# Side-chain chemistry at the interface of a minibinder and a GntR regulator

The target was a GntR family transcriptional regulator from Streptomyces, or possibly one domain of it.

Target sequence: MLDFHLDRRSGLPTYLQLARQVEQALRLGMLKPGDQLPTAKEVVGQLAINPNTVHKAYRELDRMGLVEARPGRGTFILRGLGGPTAEQRPKLRDELARWIDAAFADGMEPADVHALFDAVMRARLNPREERPE

Its site comprised a helical surface, an adjoining pair of strands and nearby loops. The starting design was an 87-residue minibinder.

Starting sequence: SDEEYADLRAFIDELASDPEMRQMYIDQFGQEPYDDLMNFLRNDPDAFLAYVNGEFEEDAPPGGGLTSDQLFAGYMLFRLFLRRRRQ

Folding the sequences together gives this model.
Amino acid sequence: MLDFHLDRRSGLPTYLQLARQVEQALRLGMLKPGDQLPTAKEVVGQLAINPNTVHKAYRELDRMGLVEARPGRGTFILRGLGGPTAEQRPKLRDELARWIDAAFADGMEPADVHALFDAVMRARLNPREERPE
Amino acid sequence: SDEEYADLRAFIDELASDPEMRQMYIDQFGQEPYDDLMNFLRNDPDAFLAYVNGEFEEDAPPGGGLTSDQLFAGYMLFRLFLRRRRQ
């Protein structure tokens, strides 16, 4: 079962956080076509959020063509995203894990690691942009 | 859009007349929620289309007395109806 998490300090609406985590799982090969998403009841049990938030997230995914709602059966993954799964990129996965371990050993908190990764990604996509310090 | 309204009107007719689709909903929720769904679809199609398009506040969803599961099941049937028409 996919485990969701919420960033309560994020400015991103909760339903978009859920939708993006499903999208991320698809990109990493953690969800595959035919897999079933958790029910609204299950997600409410995990996160104690409004079930309409879950339905809104799943509707967003359905509009994107990523999932298919099947009456009486649930919501299922329709297609994958991106190229090779993380399972097909073991060298890159290992390198990232070592980098994360080094960051934690240097005293970085998880939020610091996320911020650094995002900053580096943004700089790579926009080479002329100043990197945050 | 005009196409969305045409699809919804066809769906309402199908949900009212097709025993399979109607019975899917009734088996899950009972007759009274089915009647409530049909009343909602007929009386406030704009609100249902807004729901379909994700244009609603999560703590004030449309559909009056329908629960979140009942309303989402209506959405699921609409999507099934649309898939069957494309096939």

The target's helices presented Tyr15 and a largely polar stretch from Pro51 to Arg63, while its strands and loops supplied Glu68, Ala69, Pro71 and Gly72. The binder met this surface mainly with helix 4, helix 5 and the long loop between them. Each candidate was made from the running best and compared with it. Every structure and binding outcome described here came from computation, with no experimental measurement.

## Helices 4 and 5 and the connecting loop

The first candidate combined Y51F and R79L. Binder Tyr51, in helix 4, had packed against target Arg59 and hydrogen-bonded to it through both backbone and side chain, while binder Arg79, in helix 5, had formed a salt bridge with target Asp62. The model judged the candidate far less likely to bind and found no reliable pose. Losing either the hydroxyl or the positive charge could have been responsible.

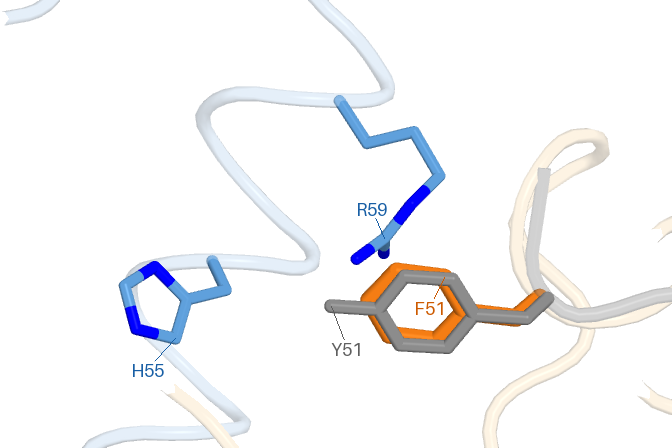
Y51F laid onto the earlier design's pose near target His55 and Arg59, with the old side chain gray, the new one orange and target residues blue. The close-ups each come from a single predicted structure, whose polar contacts are dashed; the text goes by what most predictions agree on, which may be fewer bonds.

Next came E58D and M76R. In the binder's loop, Glu58 had touched target Asn50, Asn52 and Thr53 and formed a salt bridge with target Lys56. In helix 5, Met76 had rested on target Ala69 and Pro71. Binding became far less likely, by the model, and the complex was not confidently placed. Aspartate may have been too short, or arginine unsuited to a nonpolar patch.

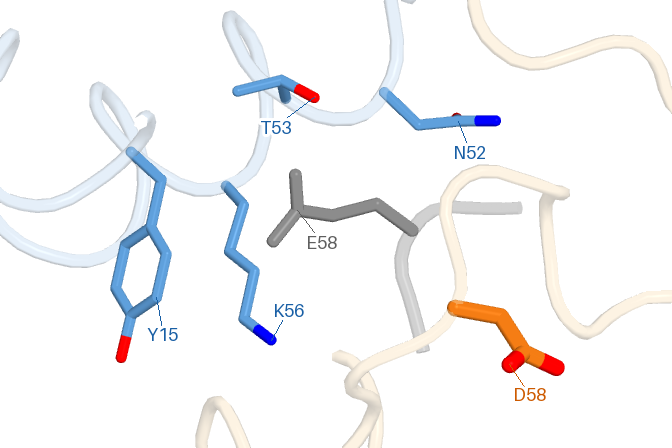
E58D laid onto the earlier design's pose beside target Asn52, Thr53 and Lys56.

N53D and F56M changed binder Asn53, in helix 4, which had grazed target Arg59 and Arg63, and the loop's Phe56, which had packed on target Lys56 and Arg59. This candidate was about as likely to bind, by the model, and was not kept. Asp53 only brushed target Arg63, and Met56 retained a backbone hydrogen bond to target Lys56 without the packing. Binder Glu58 lost its salt bridge, while binder Val52, Ser68 and Phe72 gained contacts, so the changes may have offset each other.

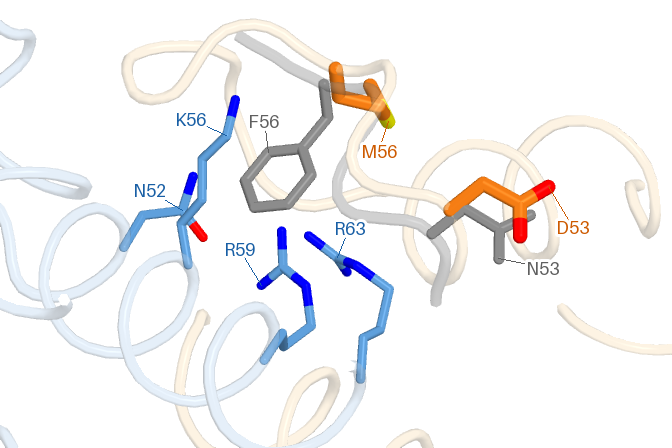
F56M and N53D with target Lys56, Arg59 and Arg63.

Y51H was paired with F72L, altering the binder's partner for target Arg59 and the helix 5 ring that had lain against target His55. The model rated the pair far less likely to bind and gave no dependable arrangement. Both replacements were smaller and may have covered the target helix less well, although their effects could not be separated.

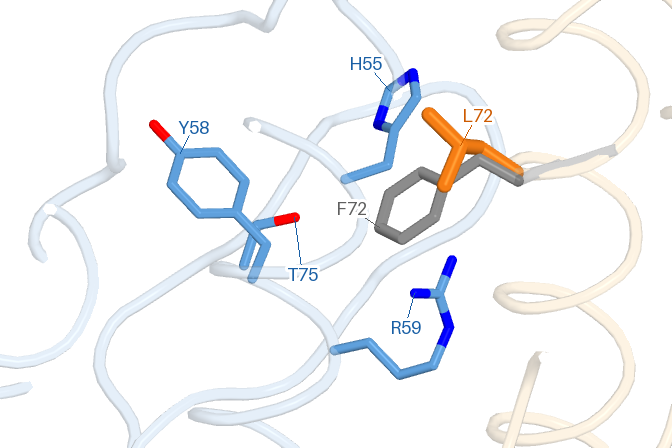
F72L laid onto the earlier design's pose near target His55, Tyr58 and Arg59.

D69V replaced binder Asp69, which had hydrogen-bonded to target His55 from helix 5. This mutation alone made binding far less likely in the model, leaving the pose uncertain. Valine's side chain cannot accept a hydrogen bond and is poorly suited to helices, and either property could explain the result.

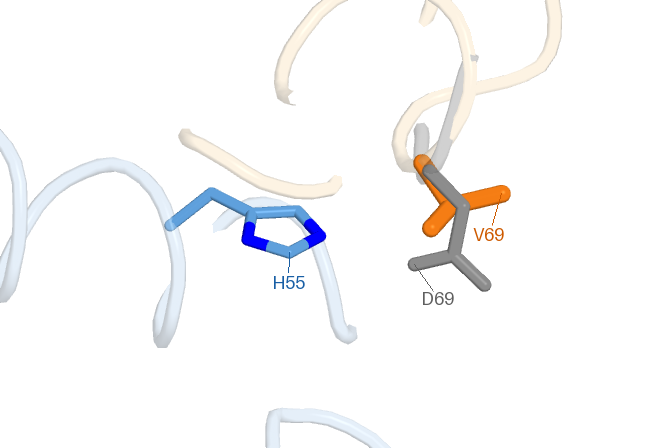
D69V laid onto the earlier design's pose beside target His55.

Y75F and M76Q changed neighbours in helix 5. Binder Tyr75 had packed on target Arg59 and Asp62 and hydrogen-bonded to the latter, while Met76 had covered target Ala69 and Pro71. By the model, the candidate was less likely to bind, and it had no trustworthy pose. Removing the hydroxyl or placing an amide on the nonpolar patch may have been the cause. The starting design remained the running best.

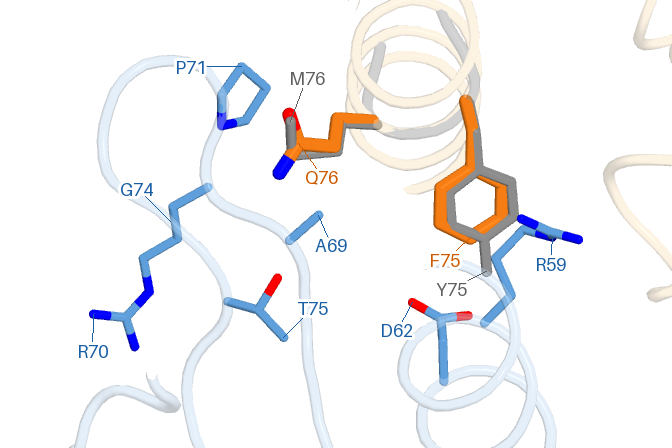
M76Q and Y75F with target Arg59, Asp62, Ala69 and Pro71.

## The loop and the contacts along the target's helices

F56L and P61E both lay in the binder's loop, where Phe56 had packed on target Lys56 and Arg59, and Pro61 on target Asn52. The model found this candidate more likely to bind, and it became the running best. Leu56 kept only the backbone bond to target Lys56, and Glu61 made no lasting contact. Binder Glu58 gave up contacts with target Asn50, Asn52 and Thr53 but packed on target Tyr15 and hydrogen-bonded to its backbone, while the backbone of binder Ala60 bonded to target Asn52. The benefit may have come from this resettling of the loop, though neither mutation could be credited alone.

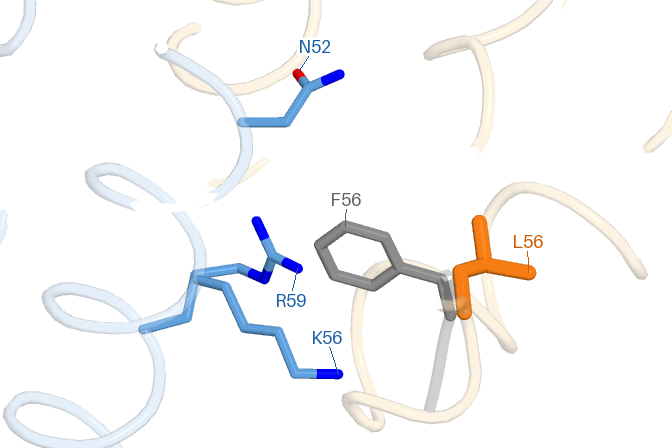
F56L with target Asn52, Lys56 and Arg59.

D69F and L80I altered helix 5, where binder Asp69 had hydrogen-bonded to target His55 and Leu80 had packed on target Pro71. Modelled binding was far less likely, with no settled pose. As with valine, a nonpolar residue at position 69 could not supply the hydrogen bond, but the branched isoleucine may also have contributed.

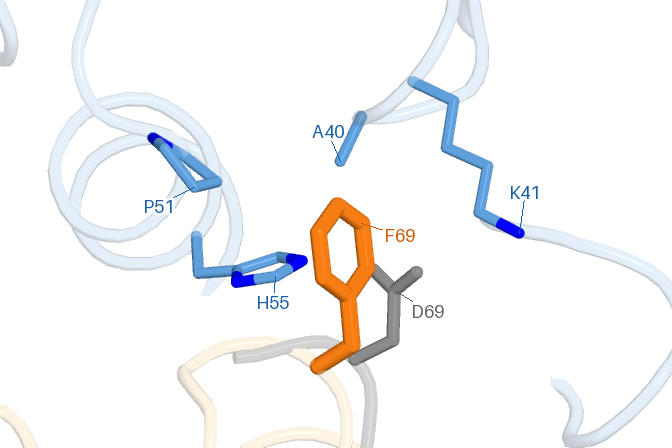
D69F with target Lys41, Pro51 and His55.

Y51F was then tested alone, removing just the hydroxyl from the binder tyrosine that had engaged target Arg59. The candidate was far less likely to bind, by the model, and could not be placed with confidence. Because the ring and backbone remained, the hydroxyl's hydrogen bond was the likeliest missing element.

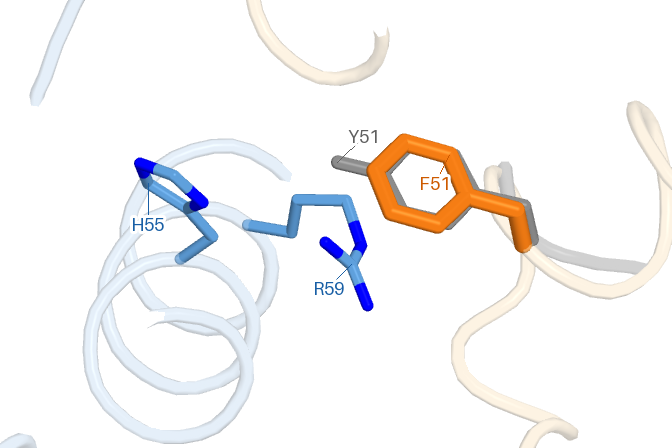
Y51F with target His55 and Arg59.

M24L and S68E followed. Binder Met24, in helix 2, had only skimmed target Pro71 in the running best, whereas Ser68, in helix 5, had packed on target Pro51 and Asn52 and hydrogen-bonded to His55. The model considered binding far less likely and offered no firm pose. Glutamate may have crowded the serine's close fit, though a role for Leu24 was not excluded.

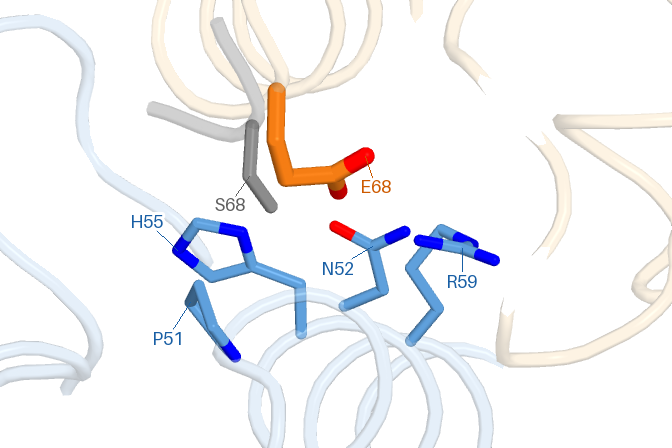
S68E with target Pro51, Asn52 and His55.

Y51K and E58Y replaced the binder tyrosine at target Arg59 and the loop glutamate that had contacted target Tyr15 and Thr53. The result was far less likely to bind in the model, with an unresolved binding mode. Lysine would have brought positive charge near an arginine, and tyrosine lacked the carboxylate of Glu58, so either could have been at fault.

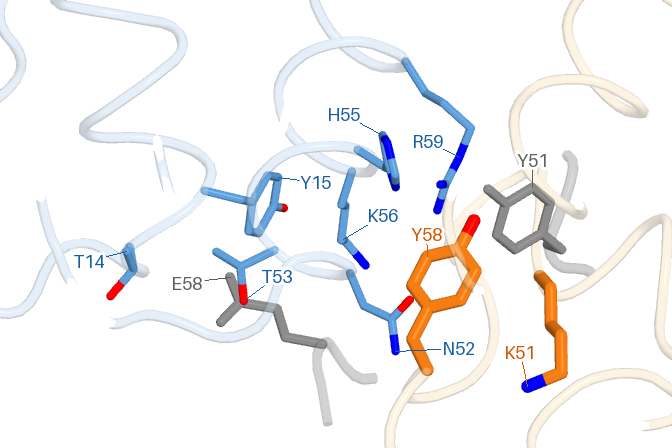
E58Y and Y51K laid onto the earlier design's pose near target Tyr15, Thr53 and Arg59.

E58V and S68H again changed binder Glu58, at target Tyr15, together with Ser68, at target Pro51, Asn52 and His55. By the model, this pair made binding far less likely, and no convincing complex emerged. Valine could not reproduce the glutamate's hydrogen bond, and histidine may have been too large for the serine's place.

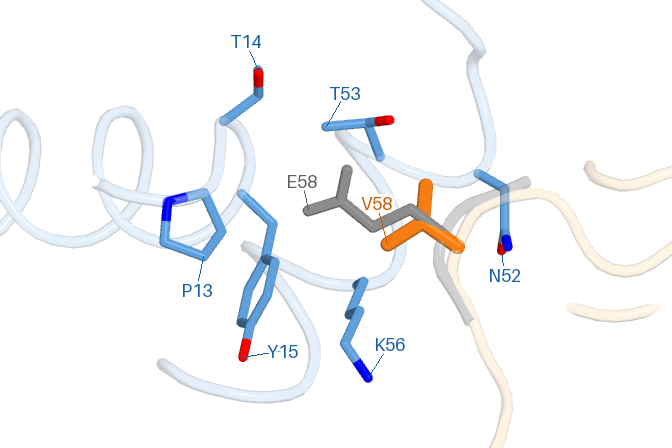
E58V with target Tyr15, Thr53 and Lys56.

L56I and S68G changed binder Leu56, whose backbone had bonded to target Lys56, and removed the Ser68 side chain that had bonded to target His55. The model ranked the candidate as less likely to bind, and it was set aside. Ile56 scarcely reached target Lys56, and Gly68 only grazed target Asn52 and His55. Binder Glu58 and Ala60 also lost their hydrogen bonds to target Tyr15 and Asn52, respectively, suggesting that one or both mutations had loosened the loop.

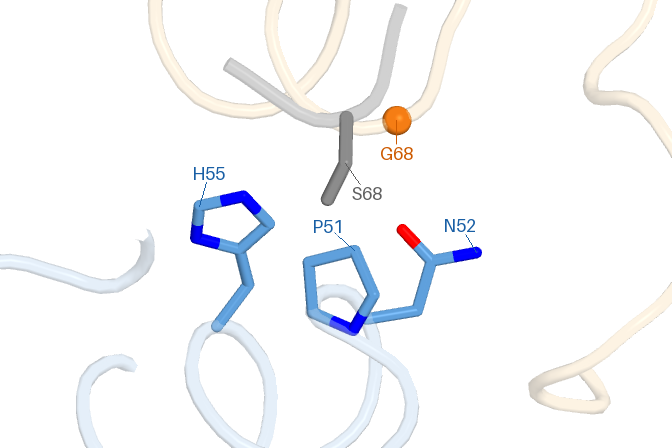
S68G with target Pro51, Asn52 and His55.

## Helices 3 to 5 and the basic face of the target

D36N, in binder helix 3, and A73F, in helix 5, replaced residues that had made no consistent target contact. Binding was more likely, by the model, and both were carried forward. Asn36 still had no steady partner, but Phe73 packed on target Pro71 and Gly72. The ring probably helped by covering a surface beyond alanine's reach, although it was not tested alone.

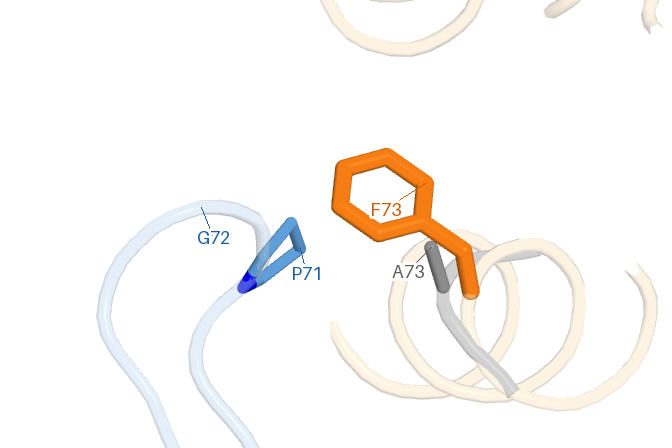
A73F with target Pro71 and Gly72.

Y51E and R79K revisited the binder's contacts with target Arg59 and Asp62, respectively. The model made this candidate far less likely to bind and could not fix its position. Both new charges were complementary to their intended partners on the target, which suggested that shape also mattered: glutamate lacked the ring, and lysine lacked arginine's broad hydrogen-bonding head.

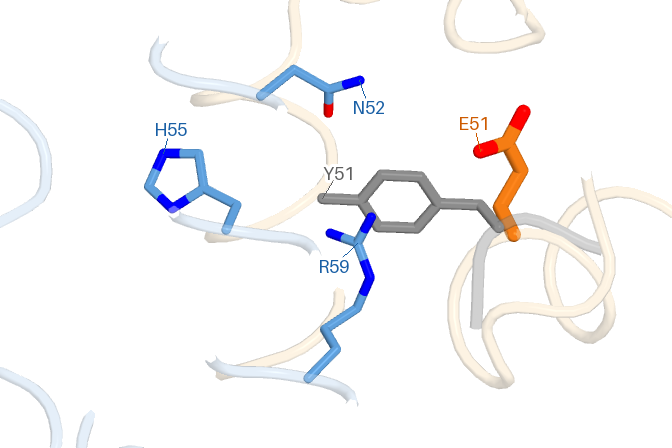
Y51E with target Asn52, His55 and Arg59.

L56E changed the binder loop residue that had held target Lys56 through its backbone only. The candidate was more likely to bind, by the model, and became the running best. Glu56 formed salt bridges with target Lys56 and Arg59, probably suiting this basic patch better than leucine. Binder Gly54 gained a backbone bond to target Lys56, and binder Pro62 and Ser68 made new contacts with target Asn52. These gains apparently outweighed the loss of hydrogen bonds from binder Glu58 to target Asn52 and from binder Arg83 to target Ala69.

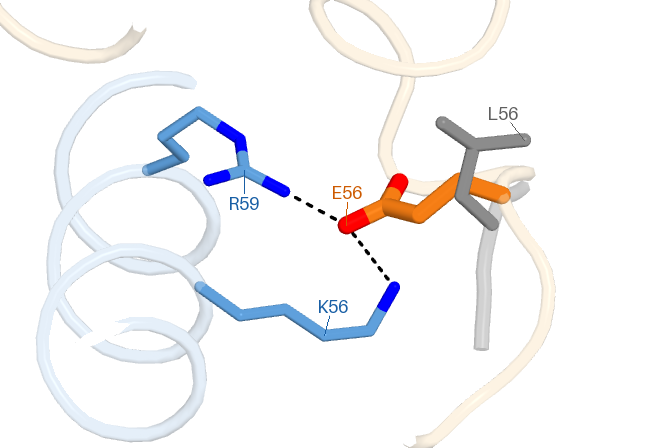
L56E with target Lys56 and Arg59.

## The binder's loops and helix 2

D44N and E57D altered binder loop residues that had lacked stable target contacts. The modelled likelihood of binding was essentially unchanged, and neither was retained. The new side chains also had no steady partners, which probably explained the indifference.

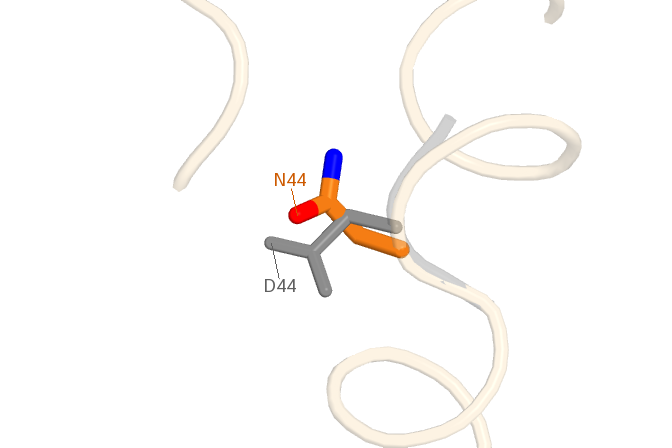
D44N, with no target residue close enough to be drawn.

Q23N and A60D changed binder Gln23, in helix 2, which had no regular target contact, and the loop's Ala60, whose backbone had bonded to target Asn52. The model saw this candidate as about equally likely to bind, so the running best stood. Asn23 stayed out of contact and Asp60 preserved the bond, consistent with an interaction that needed no particular side chain.

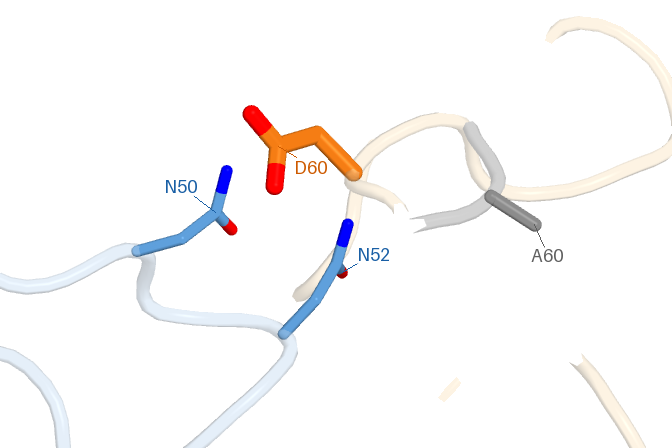
A60D near target Asn50 and Asn52, with the old binder laid onto the new pose.

Q23N was also tried alone, shortening the binder glutamine that had not engaged the target. Binding was about as likely as before, by the model, and the mutation was not adopted. Asparagine likewise made no persistent contact, presumably leaving the interface undisturbed.

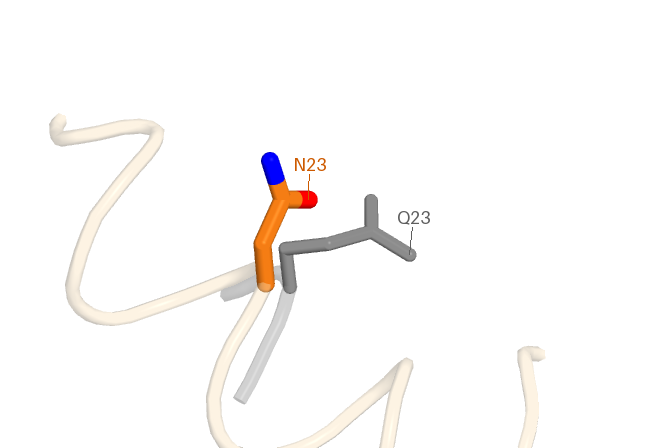
Q23N, with no target residue near enough to be shown.

## The interface as a whole

The best design overall carried D36N, F56E (by way of leucine), P61E and A73F. By the model, it was far more likely to bind than the starting design, and its interface was predicted with confidence.

Final sequence: SDEEYADLRAFIDELASDPEMRQMYIDQFGQEPYDNLMNFLRNDPDAFLAYVNGEEEEDAEPGGGLTSDQLFFGYMLFRLFLRRRRQ

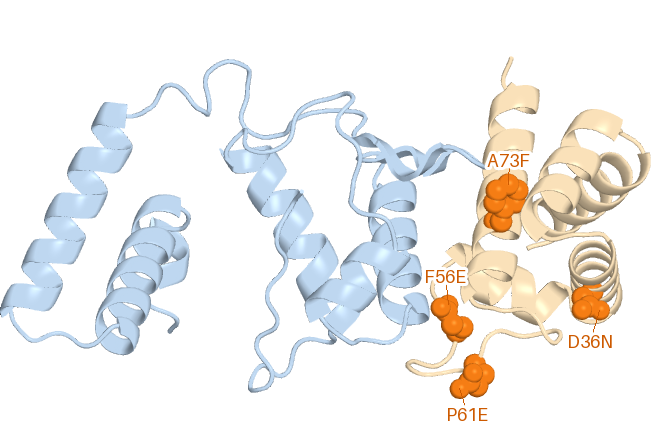
The final complex, with the target pale blue, the binder pale orange and side chains that differ from the start as orange spheres.

The predictions favored a binder with tyrosine at position 51 against target Arg59, glutamate at 56 between target Lys56 and Arg59, and aspartate at 69, which had bonded to target His55 in earlier poses. These preferences had the support of single mutations. Paired mutations suggested, less directly, keeping binder Glu58 near target Tyr15, the small polar Ser68 at target Asn52 and His55, Phe72 against target His55, and Tyr75 and Arg79 at target Asp62. The target patch from Ala69 to Gly72 appeared to suit nonpolar cover from binder Phe73, Met76 and Leu77. Binder Arg83 paired with target Glu68 but was never varied.

The predictions argued against removing the hydroxyl at binder position 51 or making position 69 nonpolar and, more tentatively, against resizing position 68 or putting polar residues at 76. Conservative changes at binder positions 23, 44 and 57, which lacked target contacts, offered no predicted advantage.